# Mutating a helical minibinder against a MarR family regulator

The target, a MarR family DNA-binding transcriptional regulator from Hyphomicrobiales (possibly a single domain): MNRLDLLGFMPFRLNRLATEFSNALAADYARFGIDIPEWRVLATLGMHDAPRSANYVVRCTRTHKSRISRAVGQLAALGFVERLESGDDRREIMLQLTPRGREVYEELLPLLLAREQTLLSCLSPAQASALDDILLTLERSLDLVSHKNRAG

The starting binder, 68 residues long: SKEEILAEIKDVKERFSKARKELTKNYEKIVKSGNAFPYQKRRFKQIMKLLNRTEKKVVNRLLKKLEQ

Predicted starting complex, target first:
Amino acid sequence: MNRLDLLGFMPFRLNRLATEFSNALAADYARFGIDIPEWRVLATLGMHDAPRSANYVVRCTRTHKSRISRAVGQLAALGFVERLESGDDRREIMLQLTPRGREVYEELLPLLLAREQTLLSCLSPAQASALDDILLTLERSLDLVSHKNRAG
Amino acid sequence: SKEEILAEIKDVKERFSKARKELTKNYEKIVKSGNAFPYQKRRFKQIMKLLNRTEKKVVNRLLKKLEQ
């Protein structure tokens, strides 16, 4: 019998874990009227001091373009993100955090980092180190390696 | 309004206090188990420092709004 055991299938396991981690963090930013896709946009733009395209956000977050577009709209309505008119109207809308959006991002960052420590508190130090090494190996294999992936 | 700003200051302080308590509780558990490696200690200190600095920055920003 060739039946896939989803609970043993690594892509399914990783997706479930990522979803649960994201849900656990959502409580900290829900007070600002944002959910997971909005946080992904806010965080991506917050990492940079310069404007970034919507396509950059899609690539960085690995989130579908339509979800990013809706999240940008919500963030703009909340006053956290602004769209910049470029001298090149043909191709790309550039995005950046407003001053208020940056304040929100800066406030959330340490709170979410503290929450991450709680989520990982079940791991021994040896397990945490091994997990970081394993993730780096997989990310390198998939051409995902960056300095942010080495925060451990 | 001034009442809204004062309420926001209280909320910020409560949220950051809760975050520091949770972070400390988790770190003490690691130390008690004998598993606190230099990385865990460094990470704990980094996040704690960022929590304290950020709370101060946010509260000071809100206090300036009260003066207007």
């Amino acid at each position: 019998m060739n039946r896939l055991d989803l609970l043993g299938f690594m892509p399914f396991r990783l997706n479930r874990l990522a979803t649960e981690f994201s849900n656990a963090l959502a409580a900290d930013y829900a007070r600002f009227g944002i959910d997971i896709p909005e946080w992904r946009v806010l965080a991506t733009l917050g990492m940079h001091d310069a404007p970034r395209s919507a396509n950059y956000v899609v690539r960085c977050t690995r989130t579908h373009k339509s979800r990013i577009s809706r999240a940008v709209g919500q963030l703009a309505a909340l006053g956290f993100v602004e769209r910049l008119e470029s001298g090149d109207d043909r191709r790309e809308i550039m995005l950046q955090l407003t001053p208020r959006g940056r304040e929100v991002y800066e406030e959330l960052l340490p709170l979410l980092l503290a929450r991450e420590q709680t989520l990982l508190s079940c791991l021994s130090p040896a397990q945490a180190s091994a997990l970081d090494d394993i993730l780096l190996t997989l990310e390198r294999s998939l051409d995902l390696v960056s300095h942010k992936n080495r925060a451990g | 309004s001034k009442e809204e700003i004062l309420a926001e200051i209280k909320d910020v302080k409560e949220r950051f206090s809760k975050a520091r308590k949770e972070l400390t509780k988790n770190y003490e558990k690691i130390v008690k188990s004998g598993n606190a490696f230099p990385y865990q200690k460094r990470r704990f200190k980094q996040i704690m420092k960022l929590l304290n600095r950020t709370e101060k920055k946010v509260v000071n920003r809100l206090l300036k709004k009260l003066e207007q």

The site runs along a helical stretch of the target from Glu103 to Pro125, with Arg31 contributing from a loop. Its middle is largely nonpolar, including Leu109, Pro110, Leu111, Leu113 and Ala114, with charged and polar residues on either side. The binder meets it with two helices joined by a loop.

All structures and binding effects described here are computational predictions, not laboratory measurements. Each round mutates the parent sequence, the best design so far, and is compared with it; only improvements carry forward. Residues belong to the binder unless identified as the target's.

## Round 1: R15Y/F37G/L51Y

What follows from two new tyrosines and a glycine in the loop? The modelled interface deteriorates. Tyr15 rests against target Leu111 but cannot replace arginine's salt bridge to target Glu107. Gly37 hardly reaches target Pro125, and Tyr51 keeps target Pro110 while losing Leu111. The binder shifts, gaining contacts around target Ser121 as Asp11 and Phe16 lose theirs.

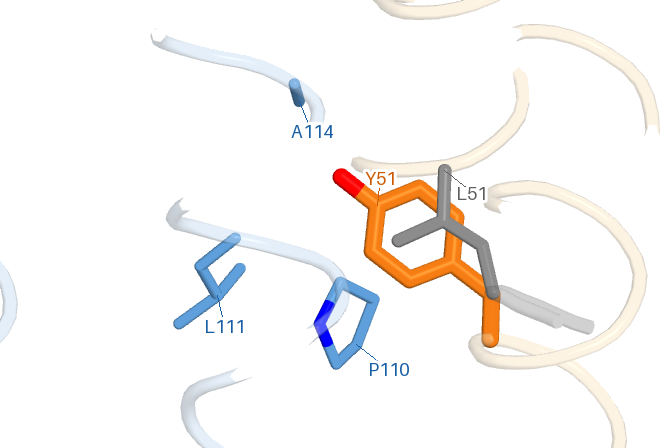
L51Y beside target Pro110, Leu111 and Ala114, with the old side chain gray, the new one orange and target residues blue. The close-ups each come from a single predicted structure, whose polar contacts are dashed; a bond that most other predictions lack is treated as absent in the text.

## Round 2: N35V/Y39Q/I47F

How does the binder take these changes to its loop and second helix? They are computed to be unfavorable. Val35 loses target Pro125, while position 39 has no steady contact either way. Phe47 trades target Gln117 for Pro110, and nearby Leu51 loses target Leu111, so the ring may disturb the local fit.

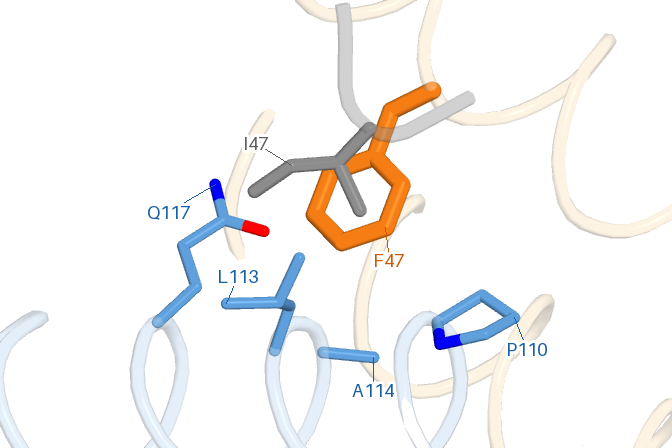
I47F with target Pro110, Leu113, Ala114 and Gln117.

## Round 3: N26V/Q40E/F44Y

What do valine, glutamate and tyrosine do at these helical positions? The modelled interface improves, and this becomes the parent sequence. Val26 gives up asparagine's hydrogen bond to target Thr118 but lies against target Gln117, Thr118 and Ser121, suggesting that a compact nonpolar group suits this patch. Glu40 keeps the contact with target Pro125, and Tyr44 has no steady partner. Arg43 gains packing against target Gln117, while Phe37 leaves target Pro125. No single mutation can take the credit.

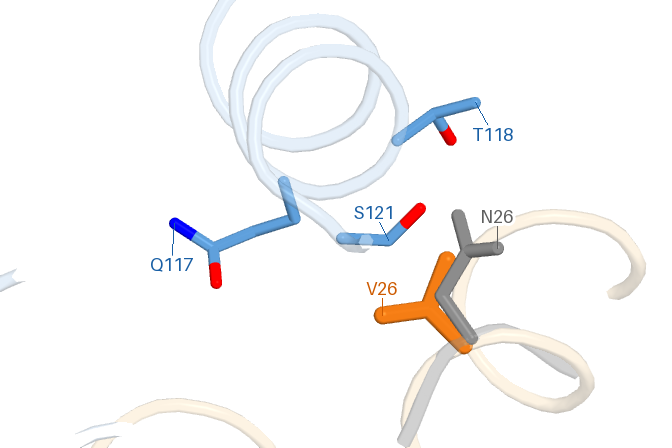
N26V with target Gln117, Thr118 and Ser121.

## Round 4: K13R/K45E/K65R

Does replacing three helical lysines matter? The modelled interface is essentially unchanged, so the parent sequence stays. None of these positions steadily touches the target before or after, which probably explains why even a charge reversal is tolerated.

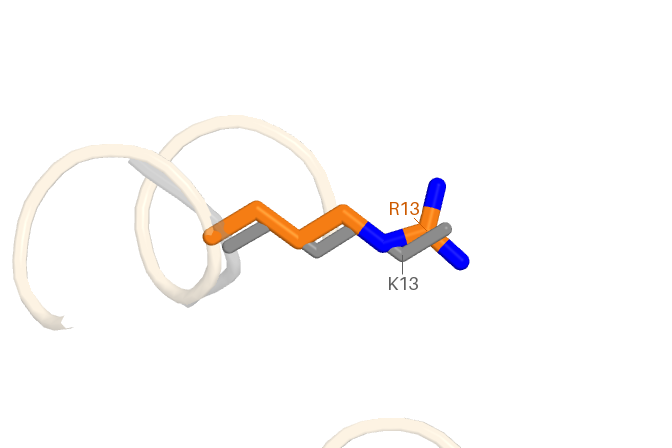
K13R, with no target residue close enough to draw.

## Round 5: R43T/I47V/L50Q

What is the effect of these mutations along the second helix? It is computed to be strongly unfavorable. Thr43 only grazes target Gln117, and Val47 loses that residue while keeping target Leu113 and Ala114. Gln50 gives up leucine's packing against target Leu109 and Pro110, and the Glu22 salt bridge to target Arg115 disappears. Shorter or more polar side chains seem to leave the central patch poorly covered.

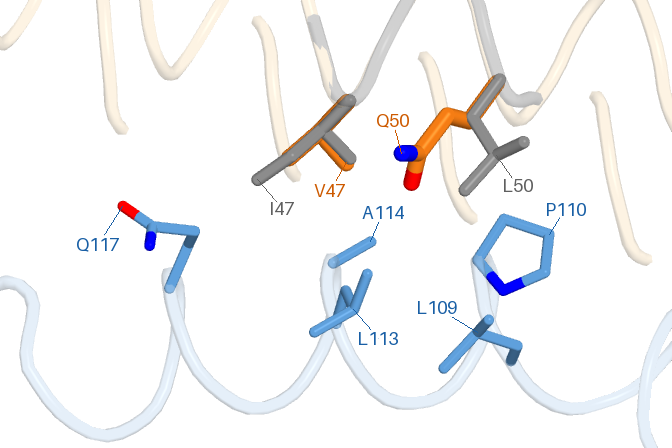
I47V/L50Q with target Leu109, Pro110, Leu113, Ala114 and Gln117.

## Round 6: L23H/N35R

How do histidine in the first helix and arginine in the loop fare? The modelled interface deteriorates sharply. His23 keeps target Gln117 and adds Ala114, while Arg35 exchanges target Pro125 for a hydrogen bond to the target's Ser121 backbone. Val26 and Leu50 both lose some packing, which may outweigh the new polar contacts.

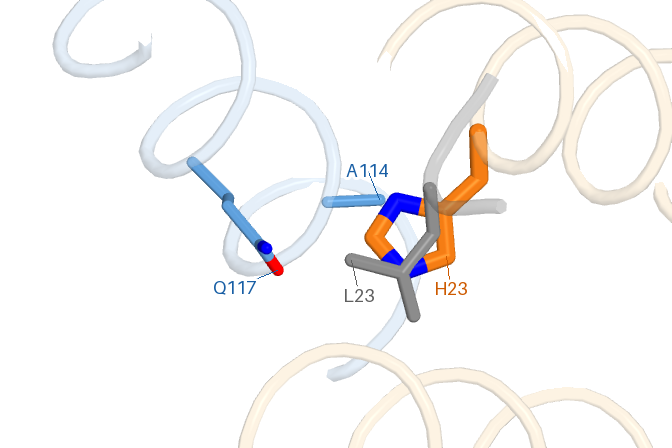
L23H with target Ala114 and Gln117.

## Round 7: D11M/V26Q/T54V

What if two polar positions turn nonpolar and Val26 turns polar? The combination is computed to be highly unfavorable. Met11 loses the salt bridge to target Arg31, Gln26 retains only target Gln117, and position 54 moves from target Glu107 and Pro110 to Glu106 and Leu109. The whole binder docks differently, making individual effects hard to separate.

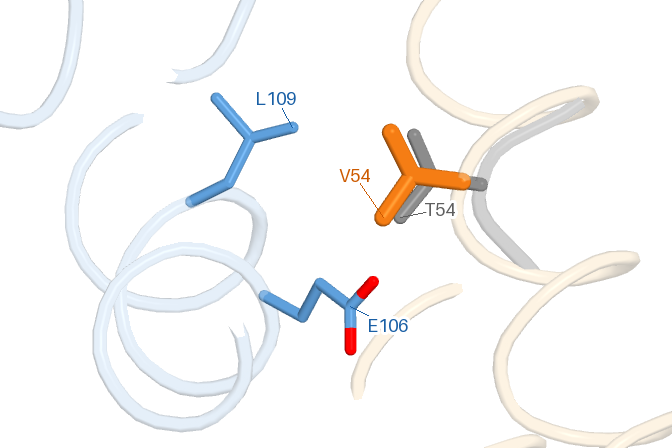
T54V with target Glu106 and Leu109, the old binder overlaid on the new pose.

## Round 8: F16Y/R43Q

What comes of adding a hydroxyl at 16 and removing the charge at 43? The modelled interface deteriorates greatly. Tyr16 stays against target Leu111, but a backbone hydrogen bond replaces its packing with target Glu107. Gln43 scarcely reaches target Gln117. The new bond may not repay the lost packing and the cost of taking a hydroxyl out of water.

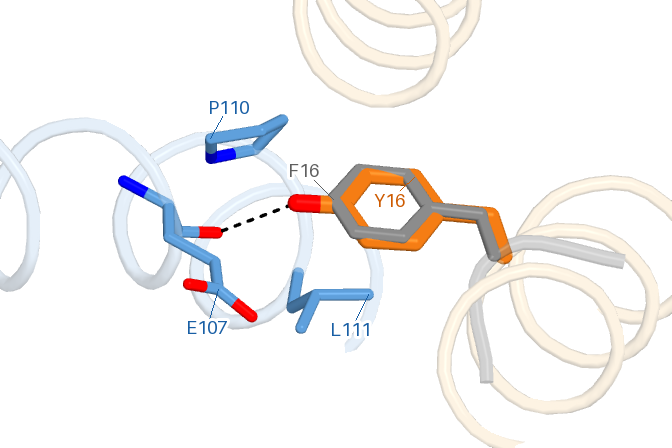
F16Y with target Glu107, Pro110 and Leu111.

## Round 9: D11E/S33A/K45E

How does a longer acid at 11 fare alongside Ala33 and Glu45? The result is computed to be about neutral, and the parent sequence stands. Positions 33 and 45 remain without steady partners. Salt bridges from position 11 to target Arg31 and from Glu22 to target Arg115 lapse, while Arg15 gains target Leu111. Those two bridges may therefore contribute little.

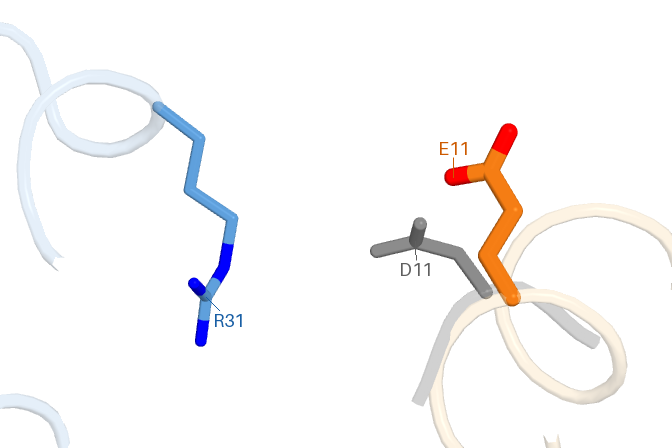
D11E with target Arg31.

## Round 10: I47M/V58R

What happens with two longer side chains on the second helix? The pair is computed to be very unfavorable. In the parent sequence, Ile47 sits against target Leu113, Ala114 and Gln117, and Val58 against target Glu107. The variant cannot be placed reliably, so there are no new contacts to explain the result.

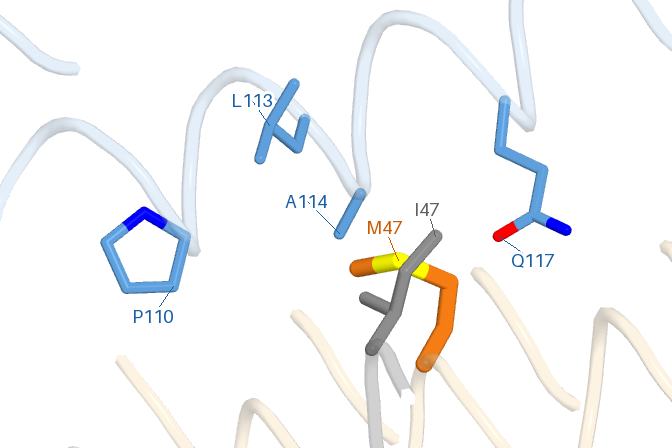
I47M with target Pro110, Leu113, Ala114 and Gln117.

## Round 11: D11P/F16M/V58I

Where do proline, methionine and isoleucine leave the design? The modelled interface deteriorates. Pro11 loses target Arg31 and may strain the first helix, where Glu22 also loses its salt bridge. Met16 keeps target Leu111 but not Glu107, perhaps covering less surface than the ring. Ile58 preserves valine's contact with target Glu107.

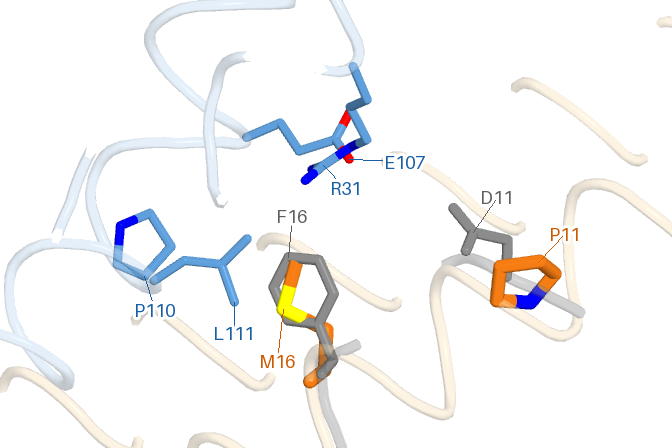
D11P/F16M with target Arg31, Glu107, Pro110 and Leu111.

## Round 12: R15N/K29N

What if two basic residues in the first helix become asparagine? This is computed to be unfavorable. Asn15 removes a positive charge near target Arg31, but also the packing there and the salt bridge to target Glu107. Asp11 loses its bridge, and position 29 its faint touch on target Ser121. Arginine's reach at 15 seems worth the nearby repulsion.

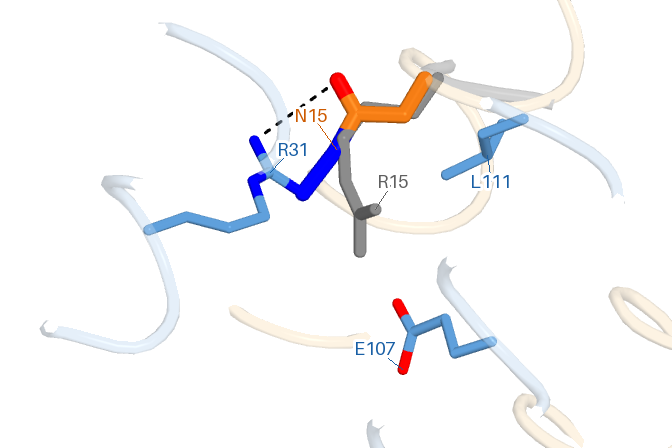
R15N with target Arg31, Glu107 and Leu111.

## Round 13: A19K/E22L/F37Y

How does a more positive first helix fare with tyrosine in the loop? The modelled interface deteriorates severely. Unlike the barely engaged alanine, Lys19 bridges to target Asp28 and leans on target Leu111, but it also approaches target Arg115. Leu22 cannot pair with that arginine, so uncompensated repulsion is plausible. Tyr37 gains target Pro125, while Val26, Arg43 and Leu50 lose packing.

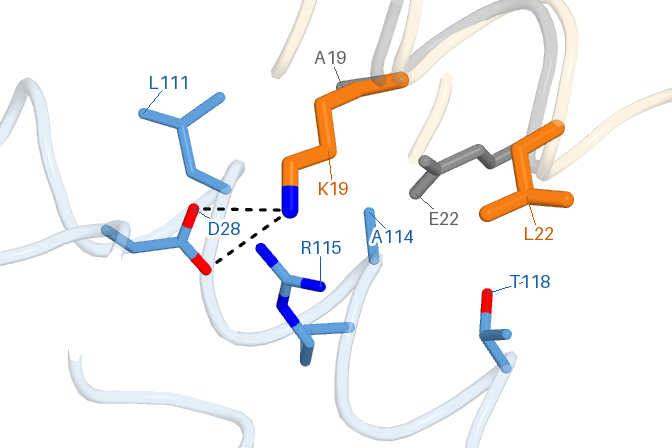
A19K/E22L with target Asp28, Leu111, Ala114, Arg115 and Thr118.

## Round 14: V26Q/E40Q

What does glutamine do at both 26 and 40? The change is computed to be strongly unfavorable. Gln26 holds target Thr118 but loses Gln117 and Ser121. Gln40 leaves target Pro125, and Leu50 loses target Leu109 and Pro110. Since Gln40 merely restores the starting residue, and Gln26 also features in round 7, the long polar side chain at 26 is a reasonable suspect.

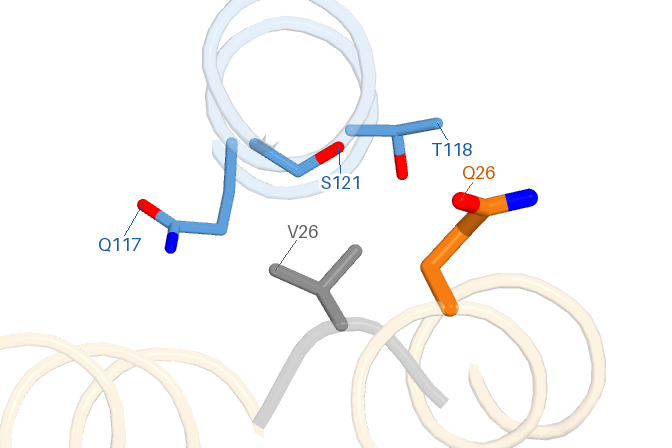
V26Q with target Gln117, Thr118 and Ser121.

## Round 15: F16V/R61N

What results from shortening a side chain on each helix? The modelled interface deteriorates steeply. Val16 loses target Glu107 and only brushes Leu111, while Asn61 gives up both packing and a salt bridge with target Glu103. The Arg15 bridge to target Glu107 also goes. Both replacements appear too short to reach their partners well.

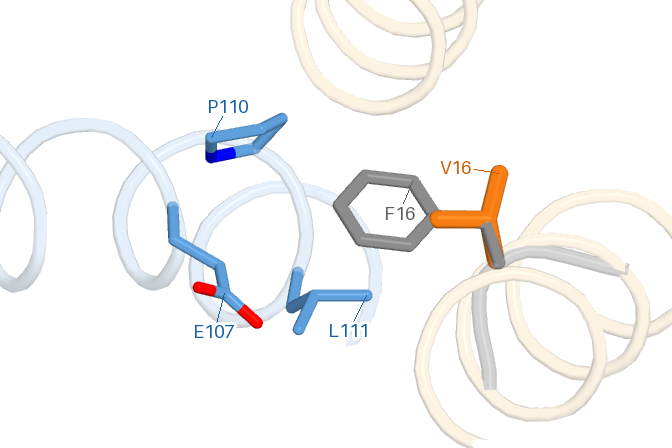
F16V with target Glu107, Pro110 and Leu111.

## Round 16: I30L/N35E

How do these changes in and near the loop turn out? They are computed to be favorable and join the parent sequence. Leu30 reaches target Pro125, whereas isoleucine has no steady contact. Glu35 maintains the contact with that proline and Phe37 returns to it, although Val26 loses target Gln117. Fuller enclosure of the proline ring may explain the gain, but neither mutation is tested alone.

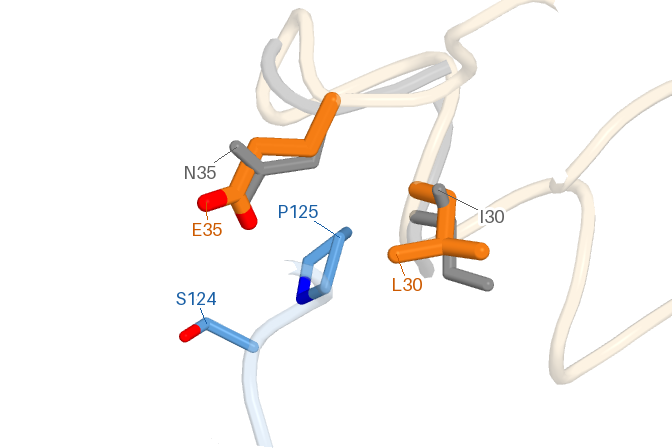
I30L/N35E with target Ser124 and Pro125.

## Round 17: R43Y/K57N

What if the second helix gives up two positive charges? The modelled interface deteriorates drastically. In the parent sequence, Arg43 lies against target Gln117 and Lys57 pairs with target Glu106. Losing those interactions could matter, but the variant has no dependable docked arrangement to confirm it.

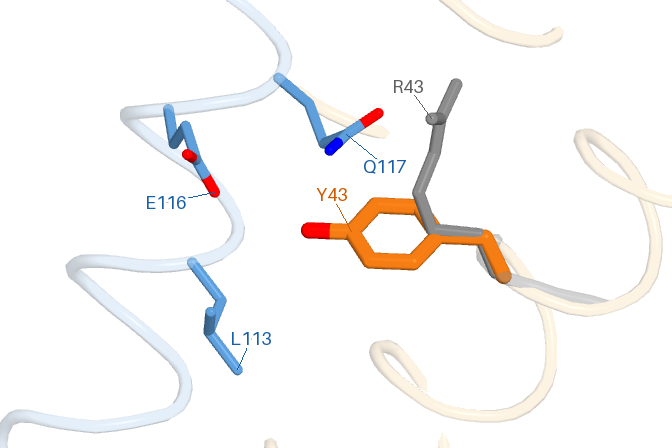
R43Y with target Leu113, Glu116 and Gln117, the variant overlaid on the earlier design's pose.

## Round 18: L51E/T54R

How does a pair of opposite charges fare at 51 and 54? It is computed to be highly unfavorable. Leu51 normally covers target Pro110 and Leu111, and Thr54 meets target Glu107 and Pro110. The variant's placement is uncertain, so the cost of burying charges on this mostly nonpolar surface is only a possible explanation.

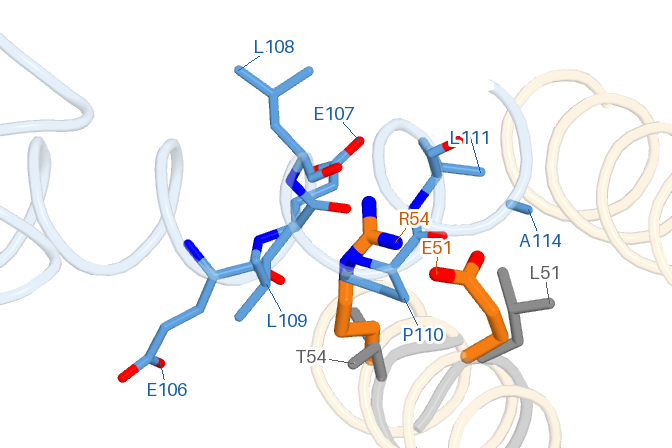
L51E/T54R with target Glu106 through Leu111 and Ala114, the variant overlaid on the earlier design's pose.

## Round 19: A19S/S33A/L50H

What do two small swaps and a histidine at 50 bring? The modelled interface holds roughly steady, and the parent sequence is kept. Ser19, like alanine, just skims target Leu111 and Ala114, and position 33 remains unengaged. His50 preserves packing against target Leu109 and Pro110, which Gln50 loses in round 5, suggesting that some polarity is acceptable if coverage remains.

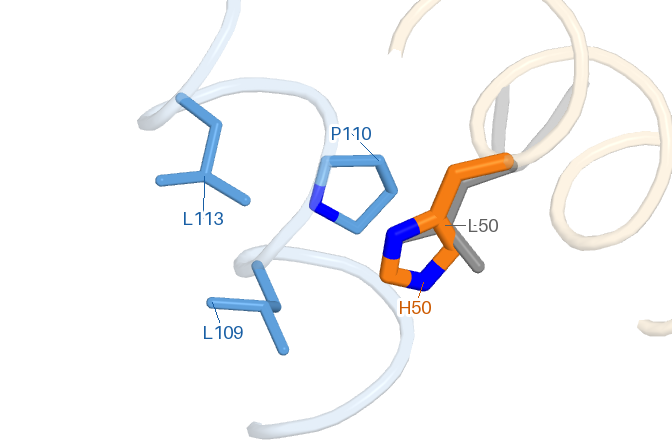
L50H with target Leu109, Pro110 and Leu113.

## The resulting design

The best design overall carries N26V/Q40E/F44Y from round 3 and I30L/N35E from round 16: SKEEILAEIKDVKERFSKARKELTKVYEKLVKSGEAFPYEKRRYKQIMKLLNRTEKKVVNRLLKKLEQ

Its modelled interface improves greatly on the starting one and is predicted with confidence.

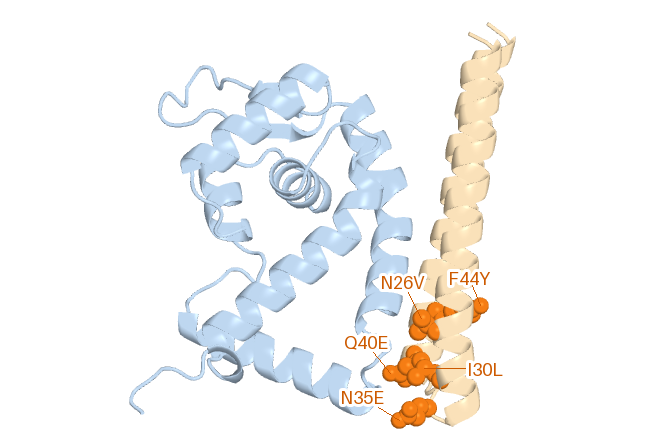
The final complex, with the target pale blue, the binder pale orange and side chains that differ from the start as orange spheres.

## What this target wants from a binder

The predictions favor close, mostly nonpolar coverage of the target from Glu107 to Gln117, supplied by binder Phe16, Leu23, Ile47, Leu50, Leu51, Thr54 and Val58, with histidine tolerated at 50. Toward the loop, they favor compact Val26 against target Thr118 and Ser121, and Leu30, Glu35, Phe37 and Glu40 gathered around target Pro125.

Long basic side chains are favored at the edges: binder Arg15, Lys57 and Arg61 pair with target Glu107, Glu106 and Glu103 respectively, while Arg43 lies along target Gln117. The salt bridges from Asp11 and Glu22 look more dispensable, and positions 13, 33, 45 and 65 accept the substitutions tried.

The predictions argue against replacing Phe16 or Ile47, removing the long basic residues, placing histidine at 23 or glutamine at 26, and introducing charge at 19, 51, 54 or 58. Because every round combines mutations, these preferences for individual positions remain inferences.